# Shaping a minibinder against KlcA

On one helix of KlcA, from Xenorhabdus bovienii, a phenylalanine offers a greasy ring amid polar and charged neighbors. The starting design, a 64-residue minibinder, gathered side chains from all three of its helices around that ring.

The target sequence: MTIKATEVSFQNHLSCLKRLFGRHSFRGGEIVHDFAFMLLENYRSNVWQCDSWKYYDLSCGGGYMAPITDKNFTIHVHGNGFSGMLSADAAGIAVTLFALNYFIWQAYEAGDHELNHWLIERQEWLKYYANQHSESEKILGAVR

The starting binder: QPESYESLFSRLQEKYFAFMGSTSSDIDEILELLEQMYQIFKENGEEDDAADIKEFIEKYKKRR

Co-folded model of the target and the binder:
């Protein structure tokens, strides 16, 4: 079954974050950006001009965020030793998956079972979408 | 047409994300953006998000 990603209009970015991270939508967005700064080479540079993001809803549910650029990113994941070059779209999927995984653990540790299950569902949907992506091997290799 | 609160929030958030990852960012500008987003969340009953922003405000105040 093919999953479609639909770009969310600018005025609906907050609604997209709520569909992805629930009642902690702002914190969720912050975590995505933290992972972008941590994992993506050259994302940290203001001269690089990657300050705007696209937001996507997935037809199966959930969504992801990705930087608006034609440039590729080199991702470095020291925890599992993965390094590779990804398009902006694939890098966005990867960092959104990292953010979901981090927040899943935060919700688990806080005993927030409803949020934890909500986030796990969105993680599963995004992993399923990542599996059909042309860069799936790199995305899934980065987030293993 | 007057700008919706969602559109205003999206512009504030985009600016905030551009600043939050830079070690040389003006902390007063970051706090101004956070205060505006906080007020939007409070005015629209988004209590969990508002509480989260309050945490971020305190984080950046310690860096000032």
């Amino acid at each position: 079954m093919t999953i479609k990603a639909t770009e969310v209009s600018f005025q609906n970015h907050l609604s997209c974050l709520k569909r992805l991270f629930g009642r902690h939508s702002f914190r969720g967005g912050e975590i995505v950006h933290d992972f972008a700064f941590m994992l993506l080479e050259n994302y940290r540079s203001n001269v690089w001009q990657c300050d705007s993001w696209k937001y996507y809803d997935l037809s199966c549910g959930g969504g992801y965020m990705a930087p608006i650029t034609d440039k590729n990113f080199t991702i470095h994941v020291h925890g599992n030793g993965f390094s590779g070059m990804l398009s902006a779209d694939a890098a966005g999927i990867a960092v959104t998956l990292f953010a979901l995984n981090y927040f899943i653990w935060q919700a688990y540790e806080a005993g927030d079972h409803e949020l934890n299950h909500w986030l796990i569902e969105r993680q599963e949907w995004l992993k399923y979408y990542a599996n059909q992506h042309s860069e799936s091997e790199k995305i899934l290799g980065a987030v293993r | 047409q007057p700008e919706s609160y969602e559109s205003l929030f999206s512009r504030l958030q985009e600016k905030y994300f551009a600043f939050m990852g830079s070690t040389s960012s003006d902390i007063d500008e970051i706090l101004e953006l956070l205060e505006q987003m906080y007020q939007i969340f409070k005015e629209n009953g988004e209590e969990d998000d508002a509480a989260d922003i309050k945490e971020f405000i305190e984080k950046y105040k310690k860096r000032r």

All structures and binding outcomes here were computed, and none was measured in an experiment.

## 1. Y5F + S7R + D49P + I53Q

In binder helix 1, Tyr5 grazed KlcA's Leu14 and Ser7 met its Gln11. In helix 3, Ile53 touched that ring, target Phe26, while Asp49 hydrogen-bonded to target Arg23, Ser25 and Phe26. The variant ranked far worse than the start and was dropped.

The binder shifted, and Pro49 made none of those bonds. Losing them probably hurt, as may placing polar Gln53 against the ring.

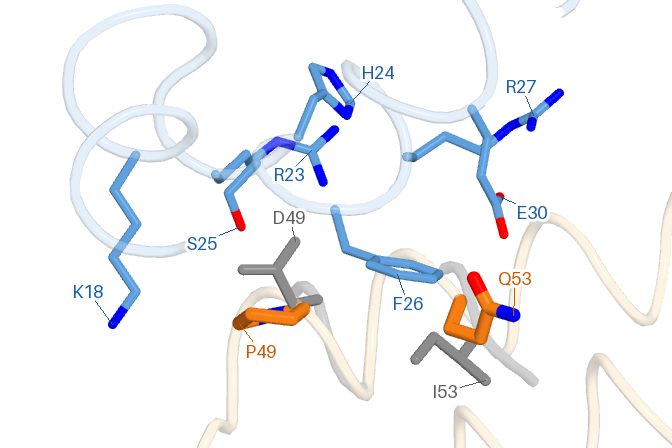
D49P and I53Q near target Arg23, Ser25 and Phe26, with old side chains gray, new ones orange and target residues blue. Only one of the repeated predictions is pictured each time, with dashes for its possible hydrogen bonds; the text goes by what most predictions agree on, which may be fewer bonds.

## 2. Q13S + F17H + M37I + I53V

The binder's Gln13 skimmed target Leu17, Phe26 and Tyr55, and its Phe17 lay against target Gly29, Glu30 and His33. Binder Met37 and Ile53 flanked Phe26. Predicted binding was about the same, so the start was retained.

In a shifted pose, Ser13 and His17 both hydrogen-bonded to target His13, while Ile37 and Val53 stayed on Phe26. New contacts apparently offset those lost.

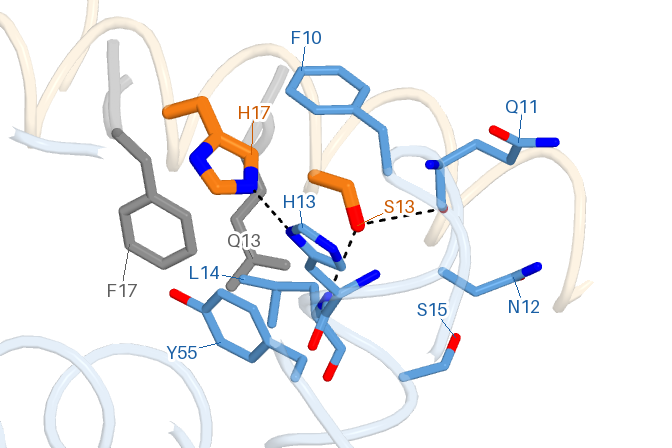
F17H and Q13S near target Phe10, Gln11 and His13, with the old binder laid onto the new pose.

## 3. F56K

Phe56, in binder helix 3, rested against target Phe26, Arg27 and Glu30. Lysine here was computed to be favorable, giving a new best design so far.

Lys56 formed a salt bridge with Glu30, although binder Asp52 and Glu55 lost theirs to Arg27. A positive charge likely suited the acidic neighbor better than a ring did.

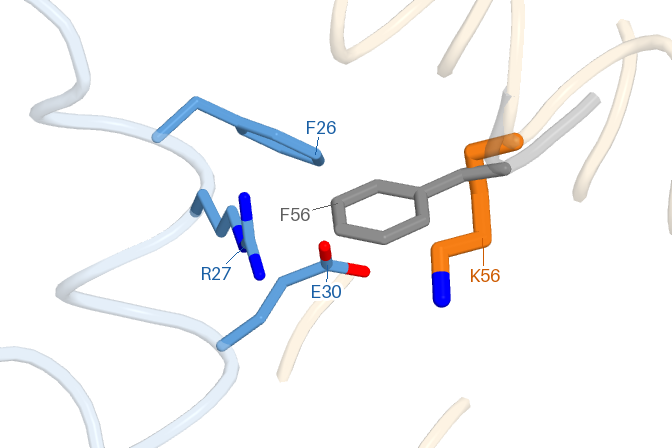
F56K beside target Phe26, Arg27 and Glu30.

## 4. S7L + M20K + S22Q + I53V

Binder Ser7 brushed target Phe10 and Gln11, Met20 touched target Glu30 and His33, and Ile53 met target Phe26. Ser22, in a binder loop, had no steady partner. Predicted binding was stronger, and all four changes joined Lys56 in the best design so far.

Leu7 settled against Phe10 and Gln11, Lys20 formed salt bridges with target Glu30 and Asp34, Gln22 reached target Trp48, and Val53 kept the ring contact. Both charge pairing and fuller packing may have helped, but no change was isolated.

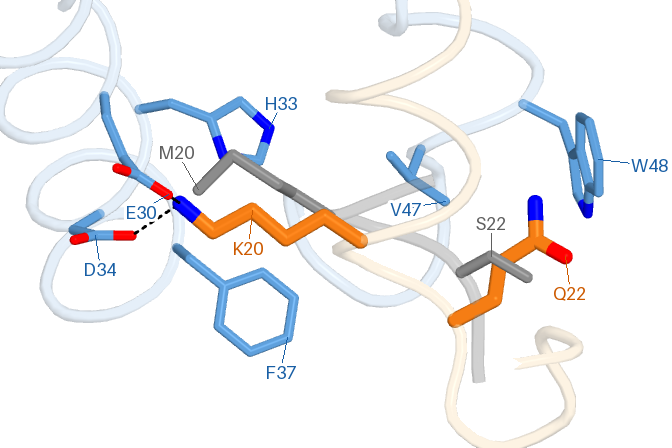
M20K and S22Q near target Glu30, Asp34 and Trp48.

## 5. E46D

From a binder loop, Glu46 made a salt bridge with target Lys18. Shortening it left the ranking essentially unchanged, and the change was not kept. Asp46 made the same bridge, suggesting that either length could reach.

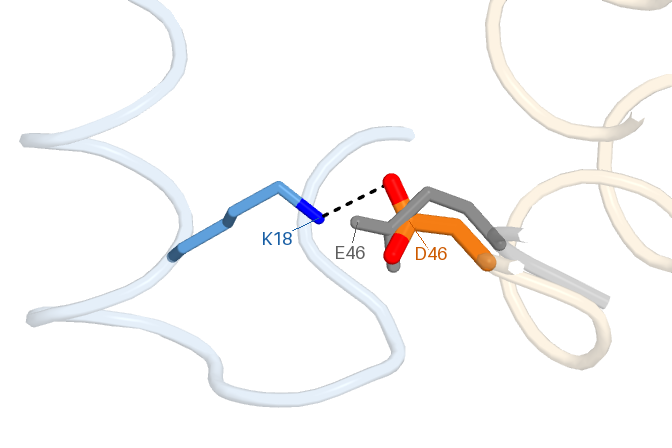
E46D beside target Lys18.

## 6. E14Y + F17I + G21D + F41H

In binder helix 1, Glu14 hydrogen-bonded to target Ser52, Phe17 covered target Gly29 and His33, and Gly21 lay just within reach of target Phe37 and Arg44. Phe41, in helix 2, touched target Leu14 and Phe26. Predicted binding was far weaker than for the trial 4 design.

The variant could not be placed reliably, so contacts cannot explain the loss.

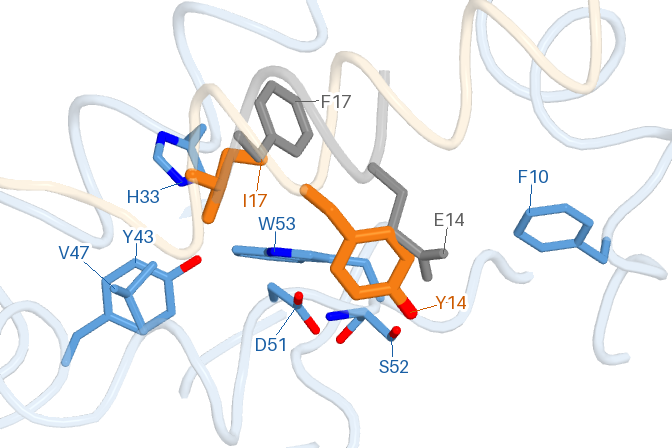
F17I and E14Y near target Phe10, His33 and Ser52, with the variant laid onto the earlier design's pose.

## 7. E14P + F17H + F19I + R64Q

Binder Glu14 met target Phe10 and Ser52, and Phe17 met target Gly29 and His33. The binder's Phe19 and Arg64 had no lasting contacts. This set ranked about level with the best design so far, which stayed in place.

Pro14 gave up the Ser52 hydrogen bond, while His17 gained one to His33. Ile19 and Gln64 remained unengaged. The effects may have been small or may have cancelled.

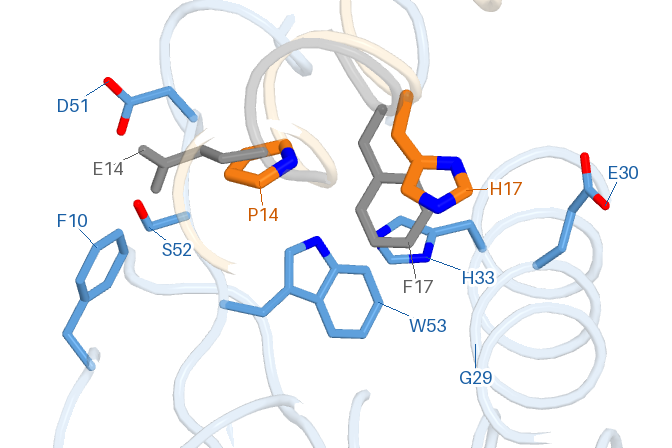
F17H and E14P near target Glu30, His33 and Ser52.

## 8. E14V + G21W + D49E + V53H

Binder Glu14 bonded to target Ser52, and Asp49 to target Ser25 and Phe26. Gly21 grazed KlcA's Phe37, and Val53 leaned on its Phe26. The combination was computed to be unfavorable.

Val14 lost the Ser52 bond, Trp21 reached target Asp34, Phe37 and Val47, and His53 sat against Phe26. Glu49 preserved the aspartate's hydrogen bonds, so the cost may have come from its extra length, the bulk of Trp21 or the polarity of His53.

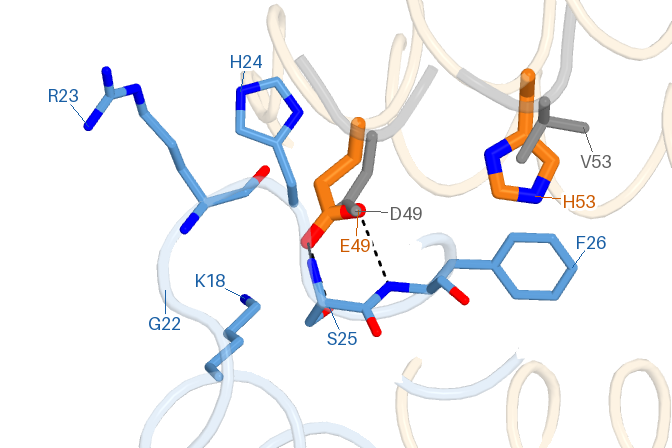
D49E and V53H near target His24, Ser25 and Phe26.

## 9. F17N + A18I + F41Y + D52S

The binder's Phe17 touched target Gly29 and His33, Ala18 touched target Asp51, and Phe41 spanned target Leu14 and Phe26. Binder Asp52 hydrogen-bonded to target His24. Predicted binding hardly moved, and nothing was carried forward.

Asn17 and Ile18 stayed against His33 and Asp51, respectively. Tyr41 added hydrogen bonds to target Ser25 and the Phe26 backbone, perhaps balancing losses such as the His24 bond, which Ser52 did not make.

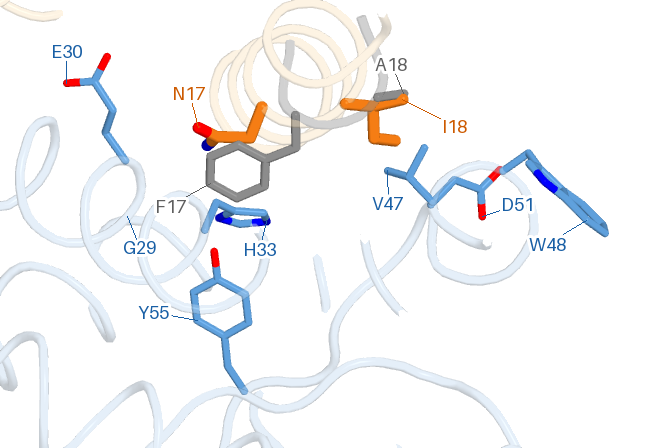
F17N and A18I near target His33 and Asp51.

## 10. E47T

Glu47, in binder helix 3, had no consistent contact with KlcA. Threonine was computed to be neutral and was not adopted. It found no partner either, which likely explains the indifference.

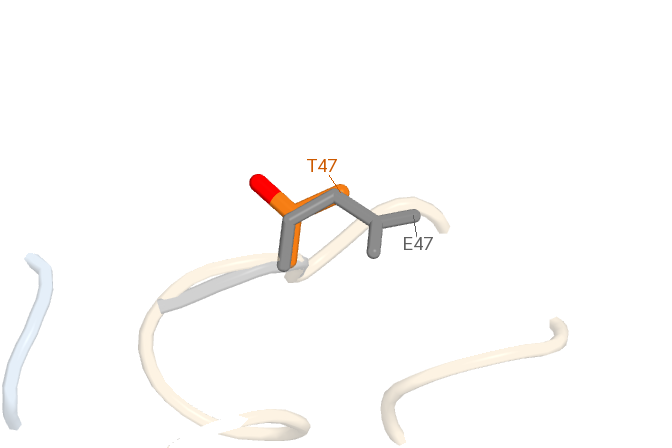
E47T, with no target residue close enough to be drawn.

## 11. E46N

This change removed the charge that paired binder Glu46 with target Lys18. The variant ranked about the same, so Glu46 stayed. Asn46 only brushed the lysine, implying that the salt bridge contributed little, as is common when water competes for the charges.

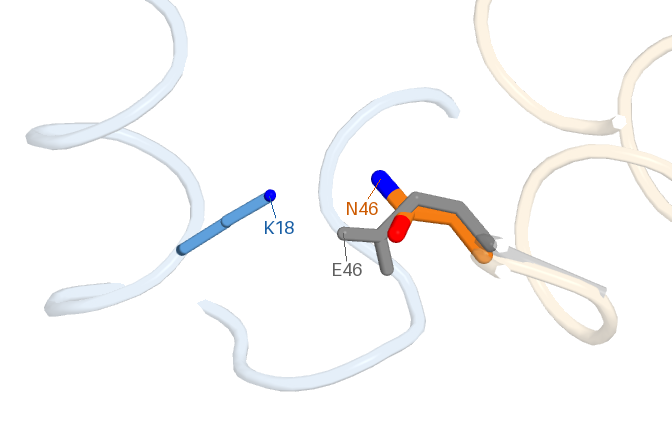
E46N beside target Lys18.

## 12. E14A

Binder Glu14 lay against target Phe10 and hydrogen-bonded to target Ser52. Trimming it to alanine left predicted binding much as it was, and the glutamate was retained. Ala14 lost both contacts and merely skimmed target Asp51, so those interactions appeared dispensable.

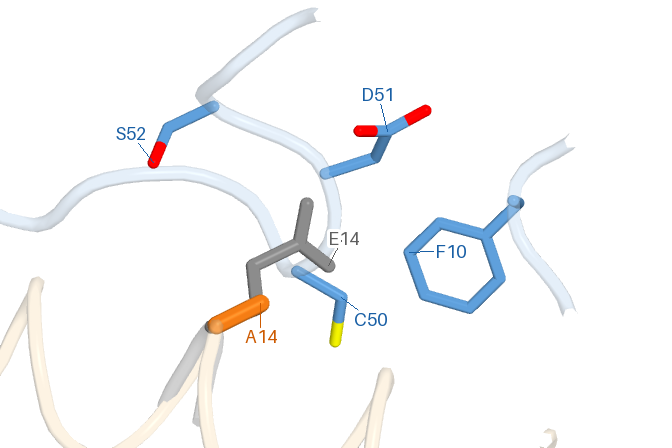
E14A near target Phe10, Asp51 and Ser52.

## 13. E6R + F17L + G21N + D49F

Binder Glu6 hydrogen-bonded to target Ser15, and Asp49 to target Ser25 and Phe26. Phe17 covered KlcA's Gly29 and His33, while Gly21 was near its Phe37. Predicted binding came out weaker.

Leu17 kept the old contacts and Asn21 bonded to target Asp34, but Arg6 moved to target Gln11 and Phe49 made none of the aspartate's hydrogen bonds. Lost polar contacts are a plausible cause, though the changes cannot be separated.

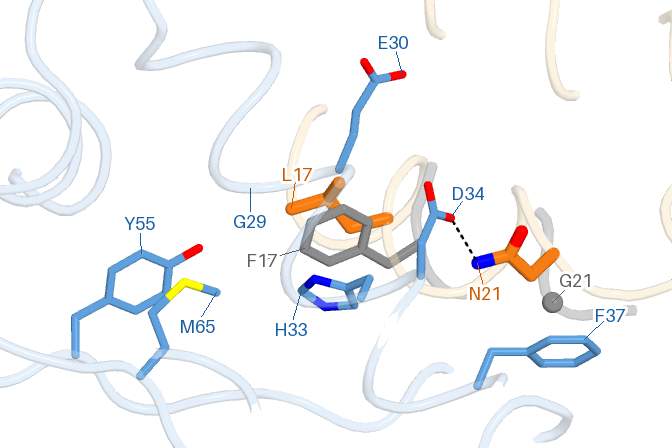
F17L and G21N near target His33, Asp34 and Phe37.

## 14. D49W

Binder Asp49 hydrogen-bonded to the side chain of target Ser25 and to the backbone of Ser25 and Phe26. Tryptophan in its place was computed to be strongly unfavorable.

Trp49 touched target Lys18, Arg23 and Ser25 and bonded to the Arg23 backbone, but the original bonds vanished, and binder Tyr16 left Phe26. A small carboxylate probably fits the backbone NH groups at the start of this target helix in a way that a large ring cannot.

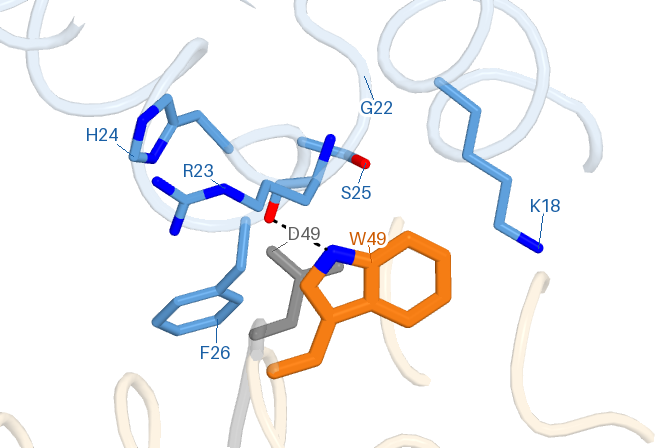
D49W near target Arg23, Ser25 and Phe26.

## 15. L7Y

Leu7, in binder helix 1, rested on target Phe10 and Gln11. Tyrosine ranked about equally, and leucine stayed. The new ring met the same partners, so its extra size seemed to add nothing.

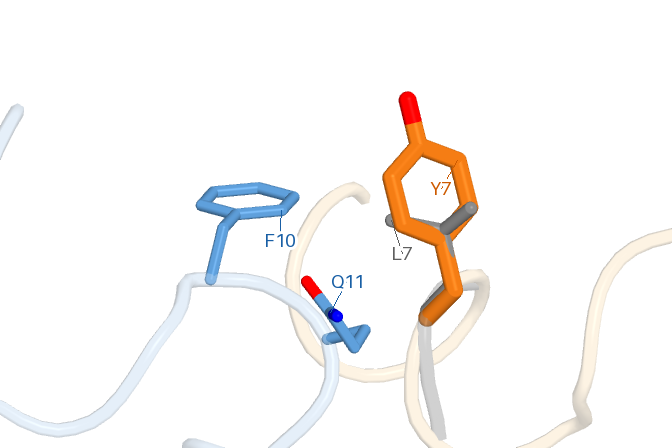
L7Y beside target Phe10 and Gln11.

## 16. R11K + F17Y + G21Q + D52E

Binder Arg11 touched target Phe10, Phe17 met target Gly29 and His33, Gly21 grazed target Phe37, and Asp52 bonded to target His24. The variant ranked worse than the best design so far.

Lys11 and Glu52 preserved their contacts, Tyr17 bonded to the backbone of target Glu30, and Gln21 made only glancing contact. Elsewhere, binder Tyr5, Glu6 and Tyr16 lost interactions, which may point to a less well seated helix 1.

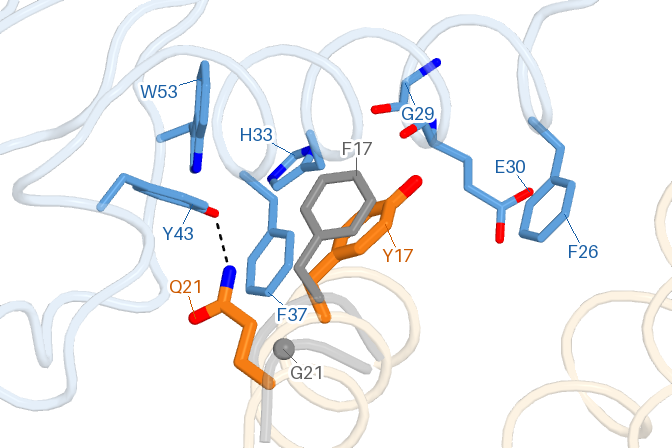
F17Y and G21Q near target Glu30, His33 and Phe37.

## What KlcA wants from a binder

The best design overall came from trial 4. It carried S7L + M20K + S22Q + I53V + F56K, ranked far better than the start and had a confidently predicted interface.

Its sequence: QPESYELLFSRLQEKYFAFKGQTSSDIDEILELLEQMYQIFKENGEEDDAADVKEKIEKYKKRR

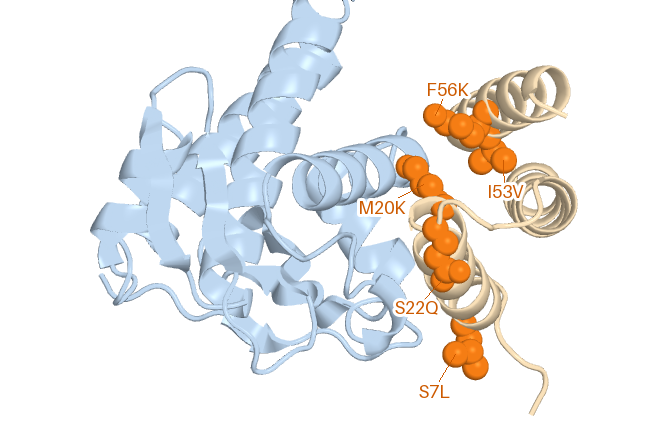
The final complex, with the target pale blue, the binder pale orange and side chains that differ from the start as orange spheres.

The predictions favor a largely hydrophobic cradle for target Phe26, built from binder Tyr16, Leu34, Met37, Phe41 and Val53, with helix 1 also covering target Phe10 and Leu14. They favor positive charge facing target Glu30 and Asp34: binder Lys56 helped alone, and Lys20 belonged to a favorable set.

They also favor aspartate at binder position 49, bonded to target Ser25 and Phe26. Every variant replacing it ranked worse, although only tryptophan was tested alone. Replacing binder Gly21 or putting a polar residue at 53 also looks best avoided, with the caveat that those changes always came with others.

There was more freedom elsewhere in the binder. Position 7 accepted leucine or tyrosine, and the acidic side chains at 14, 46 and 47 could each be given up with little change in predicted binding.